Target, a bacterial addiction module antidote protein of the HigA family: MSKSSTTTNGPVNRLPPVHPGEVLREELKERGLTASALSRALDVPVTRVTDVLNGRRGVTADTALRLARFFGGSPQFWLNLQQSHDLKVAEAKAGDVIRKRVRPAA

Starting binder, a nanobody (VHH): QVQLVESGGGPVEAGGSLRLSCAASGRTDKIMSTAWFRQAPGKEREFLSVLTGYGEILSIADSVKGRFTMSRDPAKITVYLQMNGLKPEDTAVYYCAARETFSFYRIYNPDGYKDWGQGTQVTVSS

This is the structural model for those sequences.
């Protein structure tokens, strides 16, 4: 493996968890778009958008595909954000217990 | 206030490789996107790749797809551009640029970036 950090470009452990909704909120702010306008552009119910924006719903593969189609980039961007957030939350909540109770395989 | 310094440029023979570095200093906690651009003689700056503060790497330039890879040292605010299979057409001044927010809006456009390095020259001989 090269020394490229593409395999290590996941979230930095010291950063606080960032829900994909926070990123989406910044995108809407930069473009001057409302949640309602985005929901029409993505062809989804407005509640799907508002739930993601407010952190009540994660980004699914379907939502990631629609976001990437509309904004550019790849669906993997949104899915990686969701995965990184979930890992950081889980690490903060249970990381010490996991390290104590689960041993690396021999 | 963010300062960016590129390094690692220079002459290289066609088919060769170089790794460029972009070291950031100052208010580096504000950086949310770091991108590489290049400017060949007589041409406009061309977007190559961007690394977000969320870890996603985007590479959009078709002419470098599969040959250039962007990466970051997770513990530092240093980003890299690994350039393989270099061609004379890759001769350019390579710039890193940074901005304080992430958004896809104008992320591929030089006008979307606030802070720029002075550039490093890459010269690929045949």
């Amino acid at each position: 493996m090269s020394k490229s950090s593409t395999t290590t470009n996941g979230p930095v452990n010291r950063l606080p968890p960032v829900h994909p909704g926070e990123v989406l909120r910044e995108e809407l702010k930069e473009r001057g778009l409302t949640a309602s306008a985005l929901s029409r552009a993505l062809d989804v119910p407005v509640t799907r958008v508002t739930d993601v924006l407010n952190g009540r719903r994660g980004v699914t593969a379907d939502t990631a595909l629609r976001l990437a189609r509309f904004f550019g980039g790849s669906p993997q961007f949104w899915l990686n954000l969701q995965q990184s957030h979930d890992l950081k939350v889980a690490e903060a909540k249970a990381g010490d217990v996991i390290r104590k109770r689960v041993r690396p395989a021999a | 206030q963010v300062q960016l310094v590129e390094s690692g440029g220079g002459p290289v023979e066609a088919g060769g490789s170089l790794r460029l570095s972009c070291a950031a200093s100052g208010r580096t906690d504000k950086i949310m996107s770091t991108a590489w651009f290049r400017q060949a003689p007589g041409k406009e700056r061309e977007f190559l790749s961007v690394l977000t503060g969320y870890g996603e790497i985007l590479s959009i330039a078709d002419s470098v797809k599969g040959r250039f890879t962007m990466s970051r040292d997770p513990a530092k605010i240093t980003v890299y551009l690994q350039m393989n299979g270099l061609k004379p057409e890759d001769t350019a001044v390579y710039y890193c640029a940074a901005r304080e927010t992430f958004s896809f809006y104008r992320i591929y456009n030089p006008d979307g970036y606030k802070d720029w390095g002075q550039g490093t020259q890459v010269t690929v001989s045949s």

The site is largely helical, with a hydrophobic patch (Val18, Val23, Phe71, Phe77, Trp78, Leu81) beside a charged stretch (Glu26, Glu27, Glu30, Arg31). The starting binder meets it through Tyr54 and Glu56 of CDR2 and Phe102 to Tyr105 of CDR3. Numbering is sequential along each chain rather than by an antibody scheme.

All structures and outcomes here are predictions of a structural model, plausible but not verified by measurement. Each step alters the template, the best design so far, and is compared with it.

## Step 1

With p.Thr52Asp/p.Tyr108Ser, the design ranks worse. Binder Thr52 and Tyr108 only graze target Phe77 and Gly73, respectively, and the variant cannot be placed reliably. A carboxylate beside a hydrophobic ring may be costly, but the two changes are not separated.

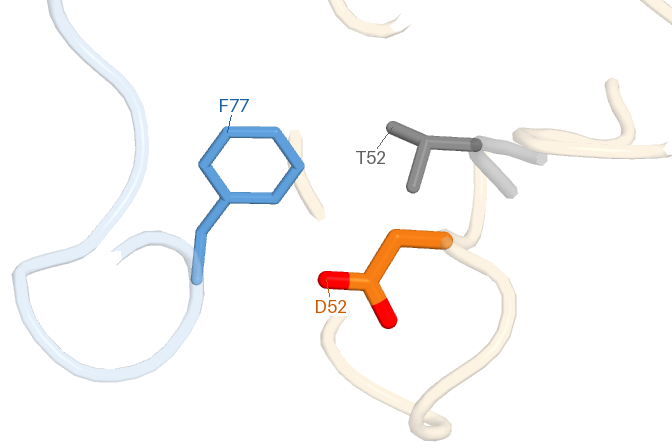
p.Thr52Asp near target Phe77, with the old side chain gray, the new one orange and the target blue. These views use one predicted model apiece and draw its polar contacts as dashes; the text goes by what most predictions agree on, which may be fewer bonds.

## Step 2

The single change p.Thr52Leu is predicted to be damaging. Threonine's light contact with target Phe77 gives way to an uncertain pose. Leucine is larger and lacks the hydroxyl and β-branch, but the contacts do not show which difference matters.

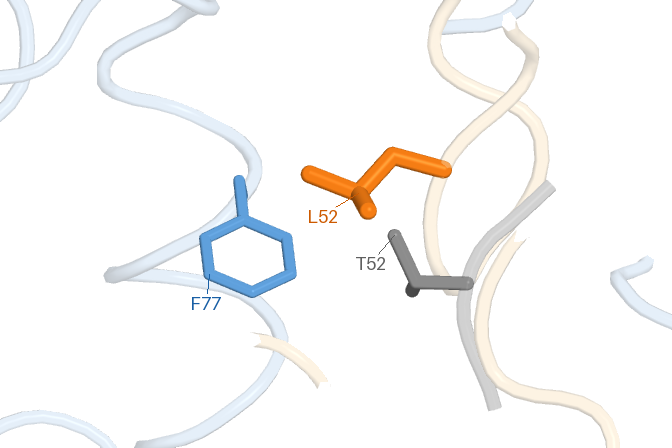
p.Thr52Leu beside target Phe77.

## Step 3

The pair p.Ile57His/p.Phe104Arg is computed to be unfavorable, and yields no dependable pose. Binder Ile57 has no steady contact, whereas Phe104 lies against target Glu27, Phe71, Gly72, Gly73, Phe77 and Trp78, with a backbone hydrogen bond to Glu27. Charge in this largely nonpolar pocket is a plausible, unisolated cause.

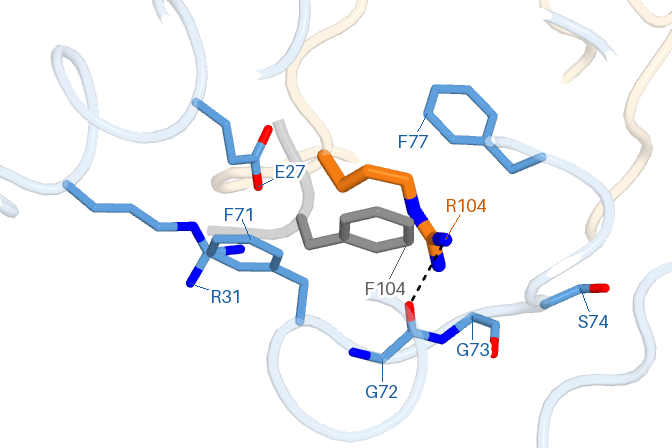
p.Phe104Arg among target Glu27, Phe71 and Phe77.

## Step 4

The modelled interface improves with p.Ile57Leu/p.Leu58Met, which becomes the template. Binder Leu58 only brushes target Gly73, but Met58 rests on Phe77, which Leu57 also grazes. As the pose shifts, binder Thr52 settles against Phe77, Phe102 trades Phe77 for Glu26, and Tyr54 leaves Val23 and Phe77. Flexible methionine may suit the aromatic ring, though neither change can be credited alone.

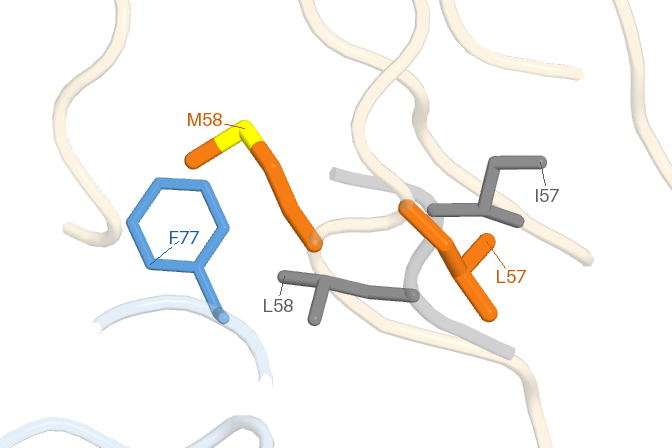
p.Ile57Leu/p.Leu58Met at target Phe77, with the old binder laid onto the new pose.

## Step 5

The change p.Thr101Asn is predicted to be tolerated, without gain, and is not kept. Asparagine preserves packing against target Glu26 and Glu30 but lacks threonine's hydrogen bond to Glu26. Binder Glu56 also loses its bond to target Asn80, so neither bond appears essential.

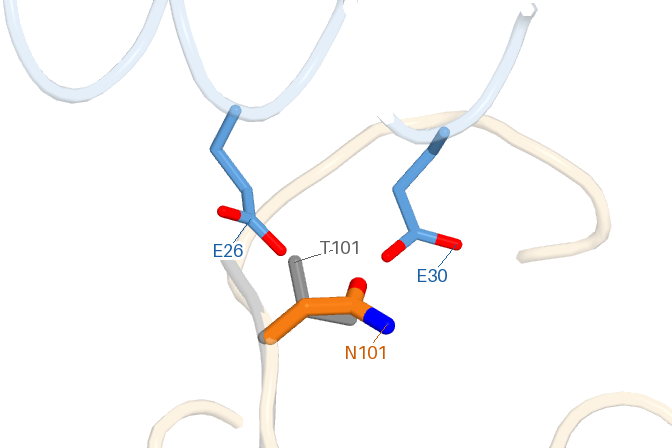
p.Thr101Asn beside target Glu26 and Glu30.

## Step 6

On its own, p.Phe104Met ranks worse. Methionine keeps the contacts with target Glu27 and Phe77 but gives up Phe71, Gly72, Gly73 and Trp78, suggesting that a slender chain fills the pocket less well than a ring. Binder Glu56 and Phe102 also lose some packing, while binder Ile77 reaches target Asn13.

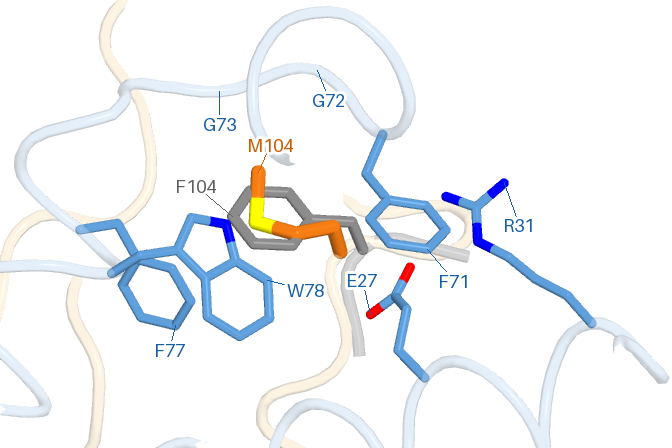
p.Phe104Met among target Glu27, Phe71, Phe77 and Trp78.

## Step 7

Combined, p.Thr101Asn/p.Phe104Glu is computed to be strongly unfavorable. No reliable pose replaces the old contacts. Since Asn101 alone is tolerated, glutamate is the likely cause: it would bury a negative charge among the target's aromatic rings, close to Glu27.

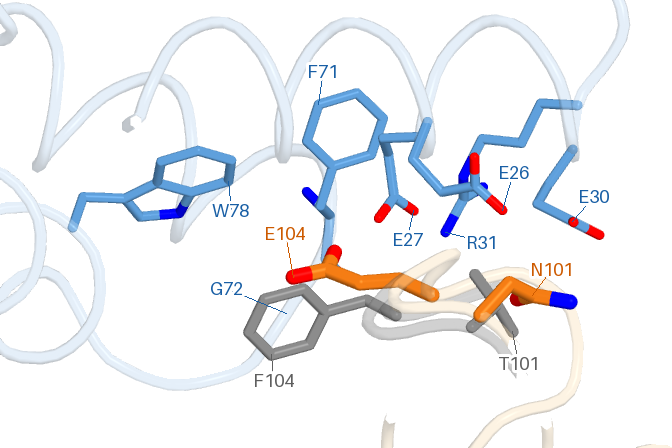
p.Thr101Asn/p.Phe104Glu laid onto the earlier pose, with target Glu26, Glu27, Glu30 and Phe71.

## Step 8

The variant p.Tyr105Leu/p.Asn109Arg ranks level with the template, which stays. Leucine packs against target Glu30 and Arg31 as tyrosine does, so the ring seems dispensable, although the backbone bond to Glu27 is lost. Binder position 109 has no lasting contact either way, and Phe104 loses target Trp78.

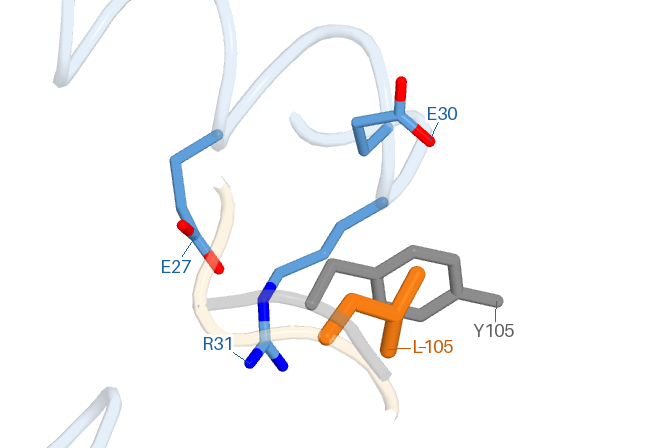
p.Tyr105Leu beside target Glu27, Glu30 and Arg31.

## Step 9

With p.Ser103Gly/p.Tyr108Phe, the modelled interface deteriorates sharply, leaving the pose uncertain. In the template, binder Ser103 sits against target Glu26, Glu27 and Glu30, while Tyr108 skims Gly72 and Gly73. Glycine may loosen CDR3, but the missing tyrosine hydroxyl could also contribute.

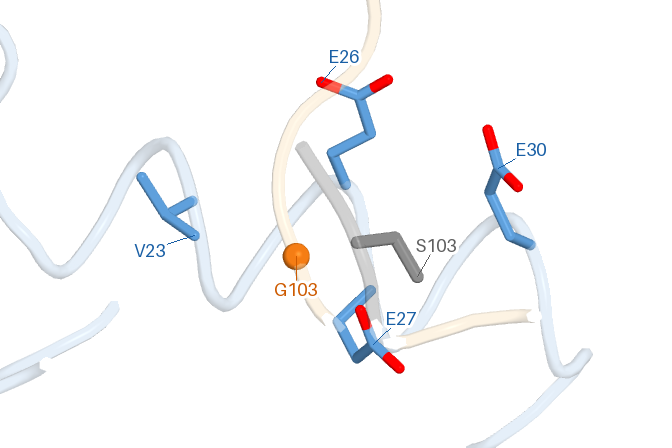
p.Ser103Gly facing target Glu26, Glu27 and Glu30.

## Step 10

The pair p.Leu57Thr/p.Ser103His is predicted to be damaging. Histidine meets the same glutamates as serine, but Thr57 no longer touches target Phe77. Binder Glu56 also leaves Phe77, and target Glu26 loses its Thr101 hydrogen bond and Phe102 packing. Either change might be disturbing its neighbors.

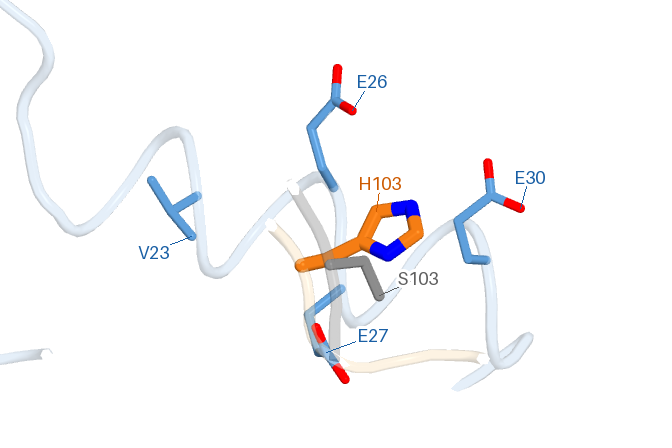
p.Ser103His facing target Glu26, Glu27 and Glu30.

## Step 11

A design carrying p.Phe104His/p.Tyr105Asp ranks far worse and has no trustworthy pose. Histidine would put a polar ring in the target's aromatic pocket, and aspartate would replace tyrosine's packing with a charge near target Glu27 and Glu30. Both may contribute.

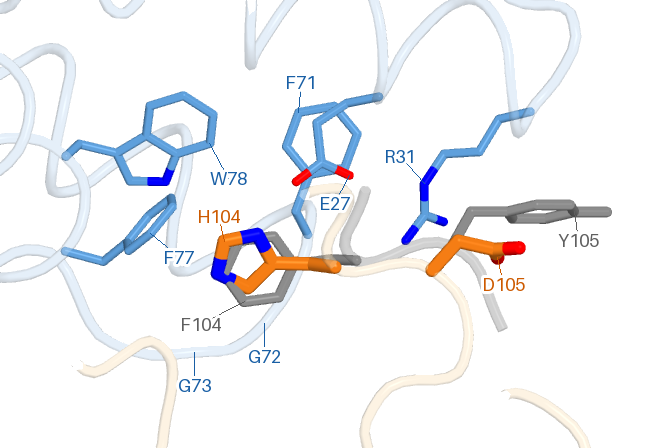
p.Phe104His/p.Tyr105Asp with target Glu27, Arg31, Phe71 and Phe77.

## Step 12

The double change p.Phe102Leu/p.Phe104Leu is computed to be neutral and is not retained. Binder Leu102 keeps target Val23 but loses Glu26. Leu104 keeps the backbone bond and packs only against Phe77 and Trp78, while binder Glu56 and Ser103 also shed contacts. In the shifted pose, new hydrogen bonds may compensate: binder Tyr54 to the backbone of target Pro16, and binder Met58 to target Ser74, backbone to backbone.

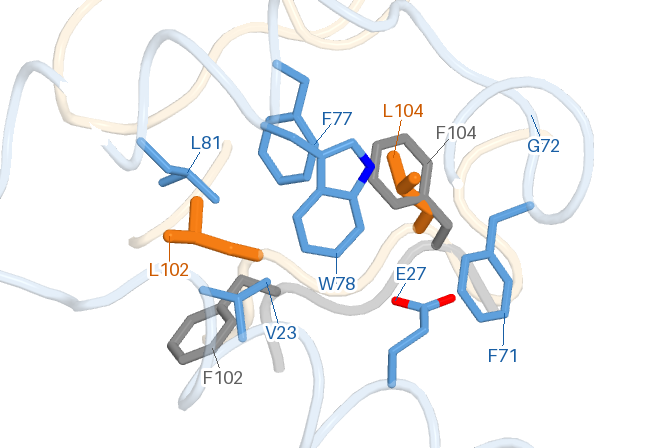
p.Phe102Leu/p.Phe104Leu with target Val23, Glu27, Phe77 and Trp78.

## Step 13

The change p.Tyr54Phe is predicted to be advantageous and is carried forward. The ring stays on target Leu81 but leaves Val18, and binder Phe104 loses target Trp78, so the contacts do not explain the gain. Removing a hydroxyl may make the ring easier to bury against a nonpolar surface.

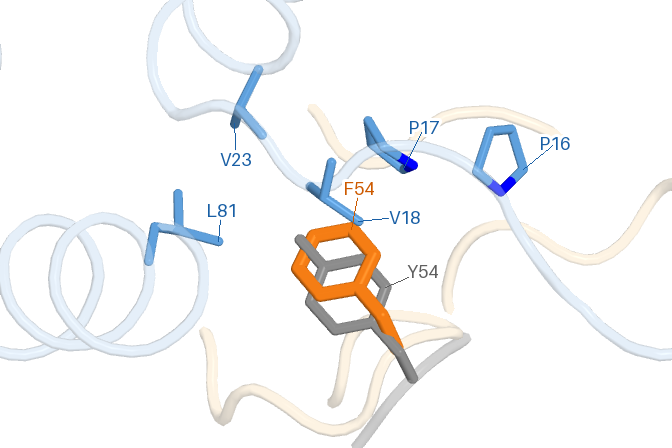
p.Tyr54Phe near target Val18, Val23 and Leu81.

## Step 14

With p.Asp29Leu/p.Leu57Ile, the design ranks far worse. Binder Asp29, in CDR1, lightly touches target Val12 and Leu15, as Leu57 does Phe77; neither replacement holds a contact. The pose shifts, and although binder Phe104 regains Trp78, Glu56 loses a hydrogen bond to target Ser84, Thr101 leaves Glu30, and Phe102 leaves Glu26. One or both positions may help orient the binder.

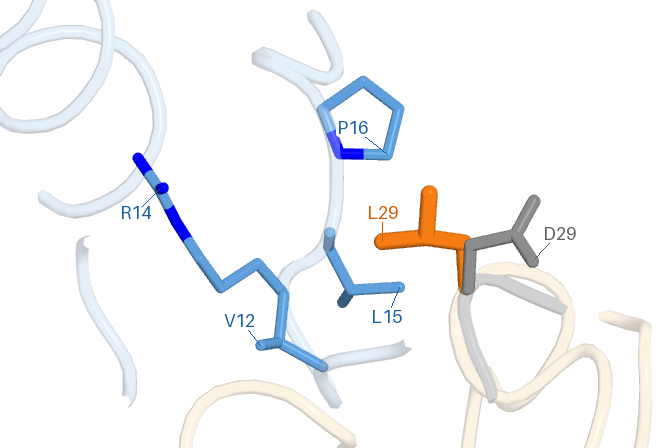
p.Asp29Leu near target Val12 and Leu15, with the old binder laid onto the new pose.

## Step 15

The pair p.Gly53Asn/p.Tyr105Leu is computed to be favorable and becomes the template. The pose shifts, yet binder position 53 still just brushes target Leu15, and position 105 still rests on Glu30 and Arg31. These contacts leave the gain unexplained, and neither change is tested alone.

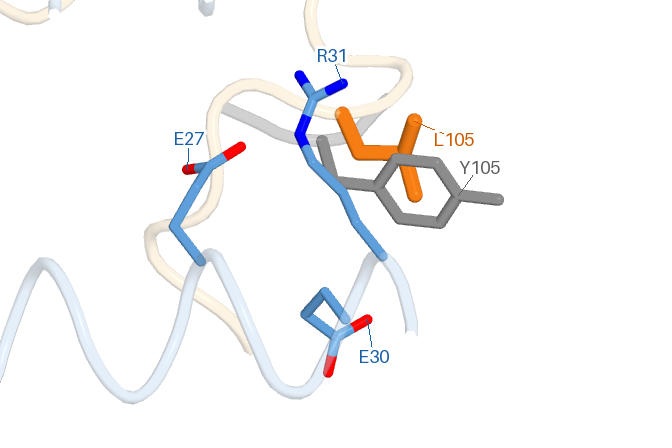
p.Tyr105Leu with target Glu27, Glu30 and Arg31.

## Step 16

The modelled interface deteriorates markedly with p.Phe54Arg/p.Ser103Arg. In a different pose, binder Arg54 exchanges target Val23 and Leu81 for Leu15, a salt bridge to Glu22 and a backbone hydrogen bond with Lys88. Arg103 loses serine's hydrogen bond to Glu27 and pairs with Glu30. The salt bridges apparently cannot repay the lost fit.

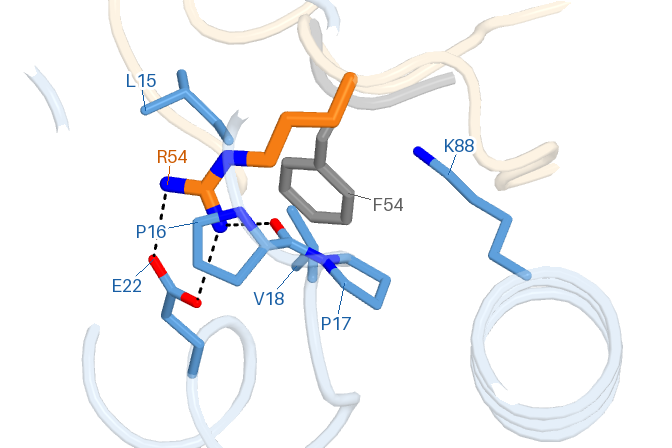
p.Phe54Arg with target Leu15, Val18, Glu22 and Lys88, the old binder laid onto the new pose.

## Step 17

The variant p.Phe104Gln/p.Asp111Ser ranks worse. Glutamine retains only target Glu27, abandoning Phe71, Gly72, Gly73 and Phe77, and binder Glu56 also leaves Phe77 as the pose shifts. Binder position 111 has no stable contact in either form, which points to the polar glutamine without proving it responsible.

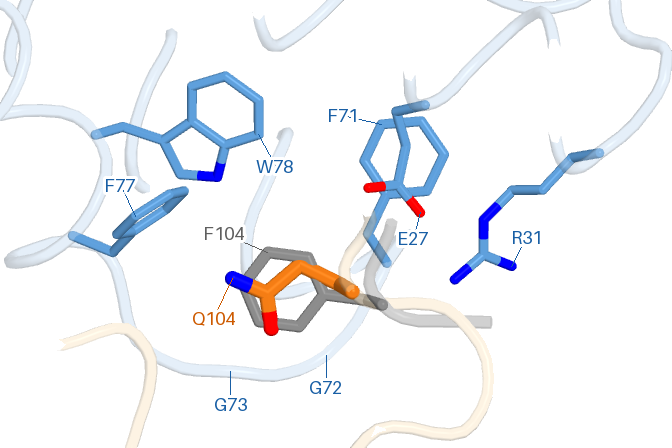
p.Phe104Gln among target Glu27, Phe71 and Phe77.

## Final design

The best design, from step 15, carries p.Gly53Asn/p.Tyr54Phe/p.Ile57Leu/p.Leu58Met/p.Tyr105Leu. It ranks far better than the start, and its interface is predicted with moderate confidence.

Final sequence: QVQLVESGGGPVEAGGSLRLSCAASGRTDKIMSTAWFRQAPGKEREFLSVLTNFGELMSIADSVKGRFTMSRDPAKITVYLQMNGLKPEDTAVYYCAARETFSFLRIYNPDGYKDWGQGTQVTVSS

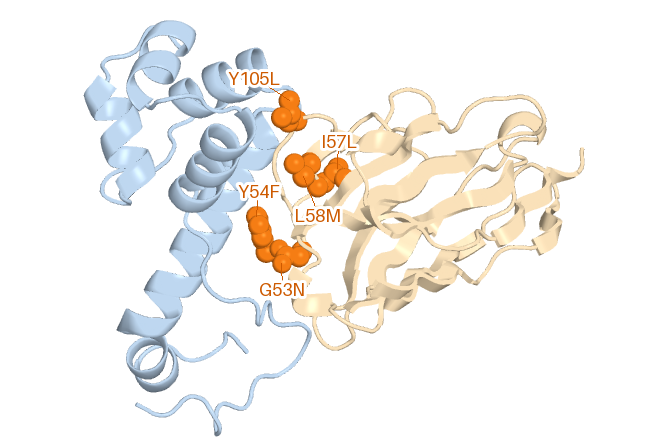
The final complex, with the target pale blue, the binder pale orange and side chains that differ from the start as orange spheres.

The predictions favor nonpolar binder side chains over the target's hydrophobic patch: Phe104 against Phe71 and Phe77, Phe54 on Val18, Val23 and Leu81, Met58 on Phe77, and Phe102 on Val23. At position 104, only leucine, accompanied by Leu102, matches phenylalanine among the replacements tried. Leucine also suffices at 105, against target Glu30 and Arg31.

Along the acidic stretch, the favored binder uses small polar residues, Thr101 bonding to target Glu26 and Ser103 to Glu27, with asparagine tolerated at 101. It also keeps Thr52 against target Phe77, Glu56 bonded to target Ser84, and the peripheral Asp29 and Leu57. The predictions disfavor polar or charged side chains at 104 and leucine at 52. On the weaker evidence of paired changes, they also argue against aspartate at 52 or 105, arginine at 54, and glycine or bulky residues at 103, even where a salt bridge forms.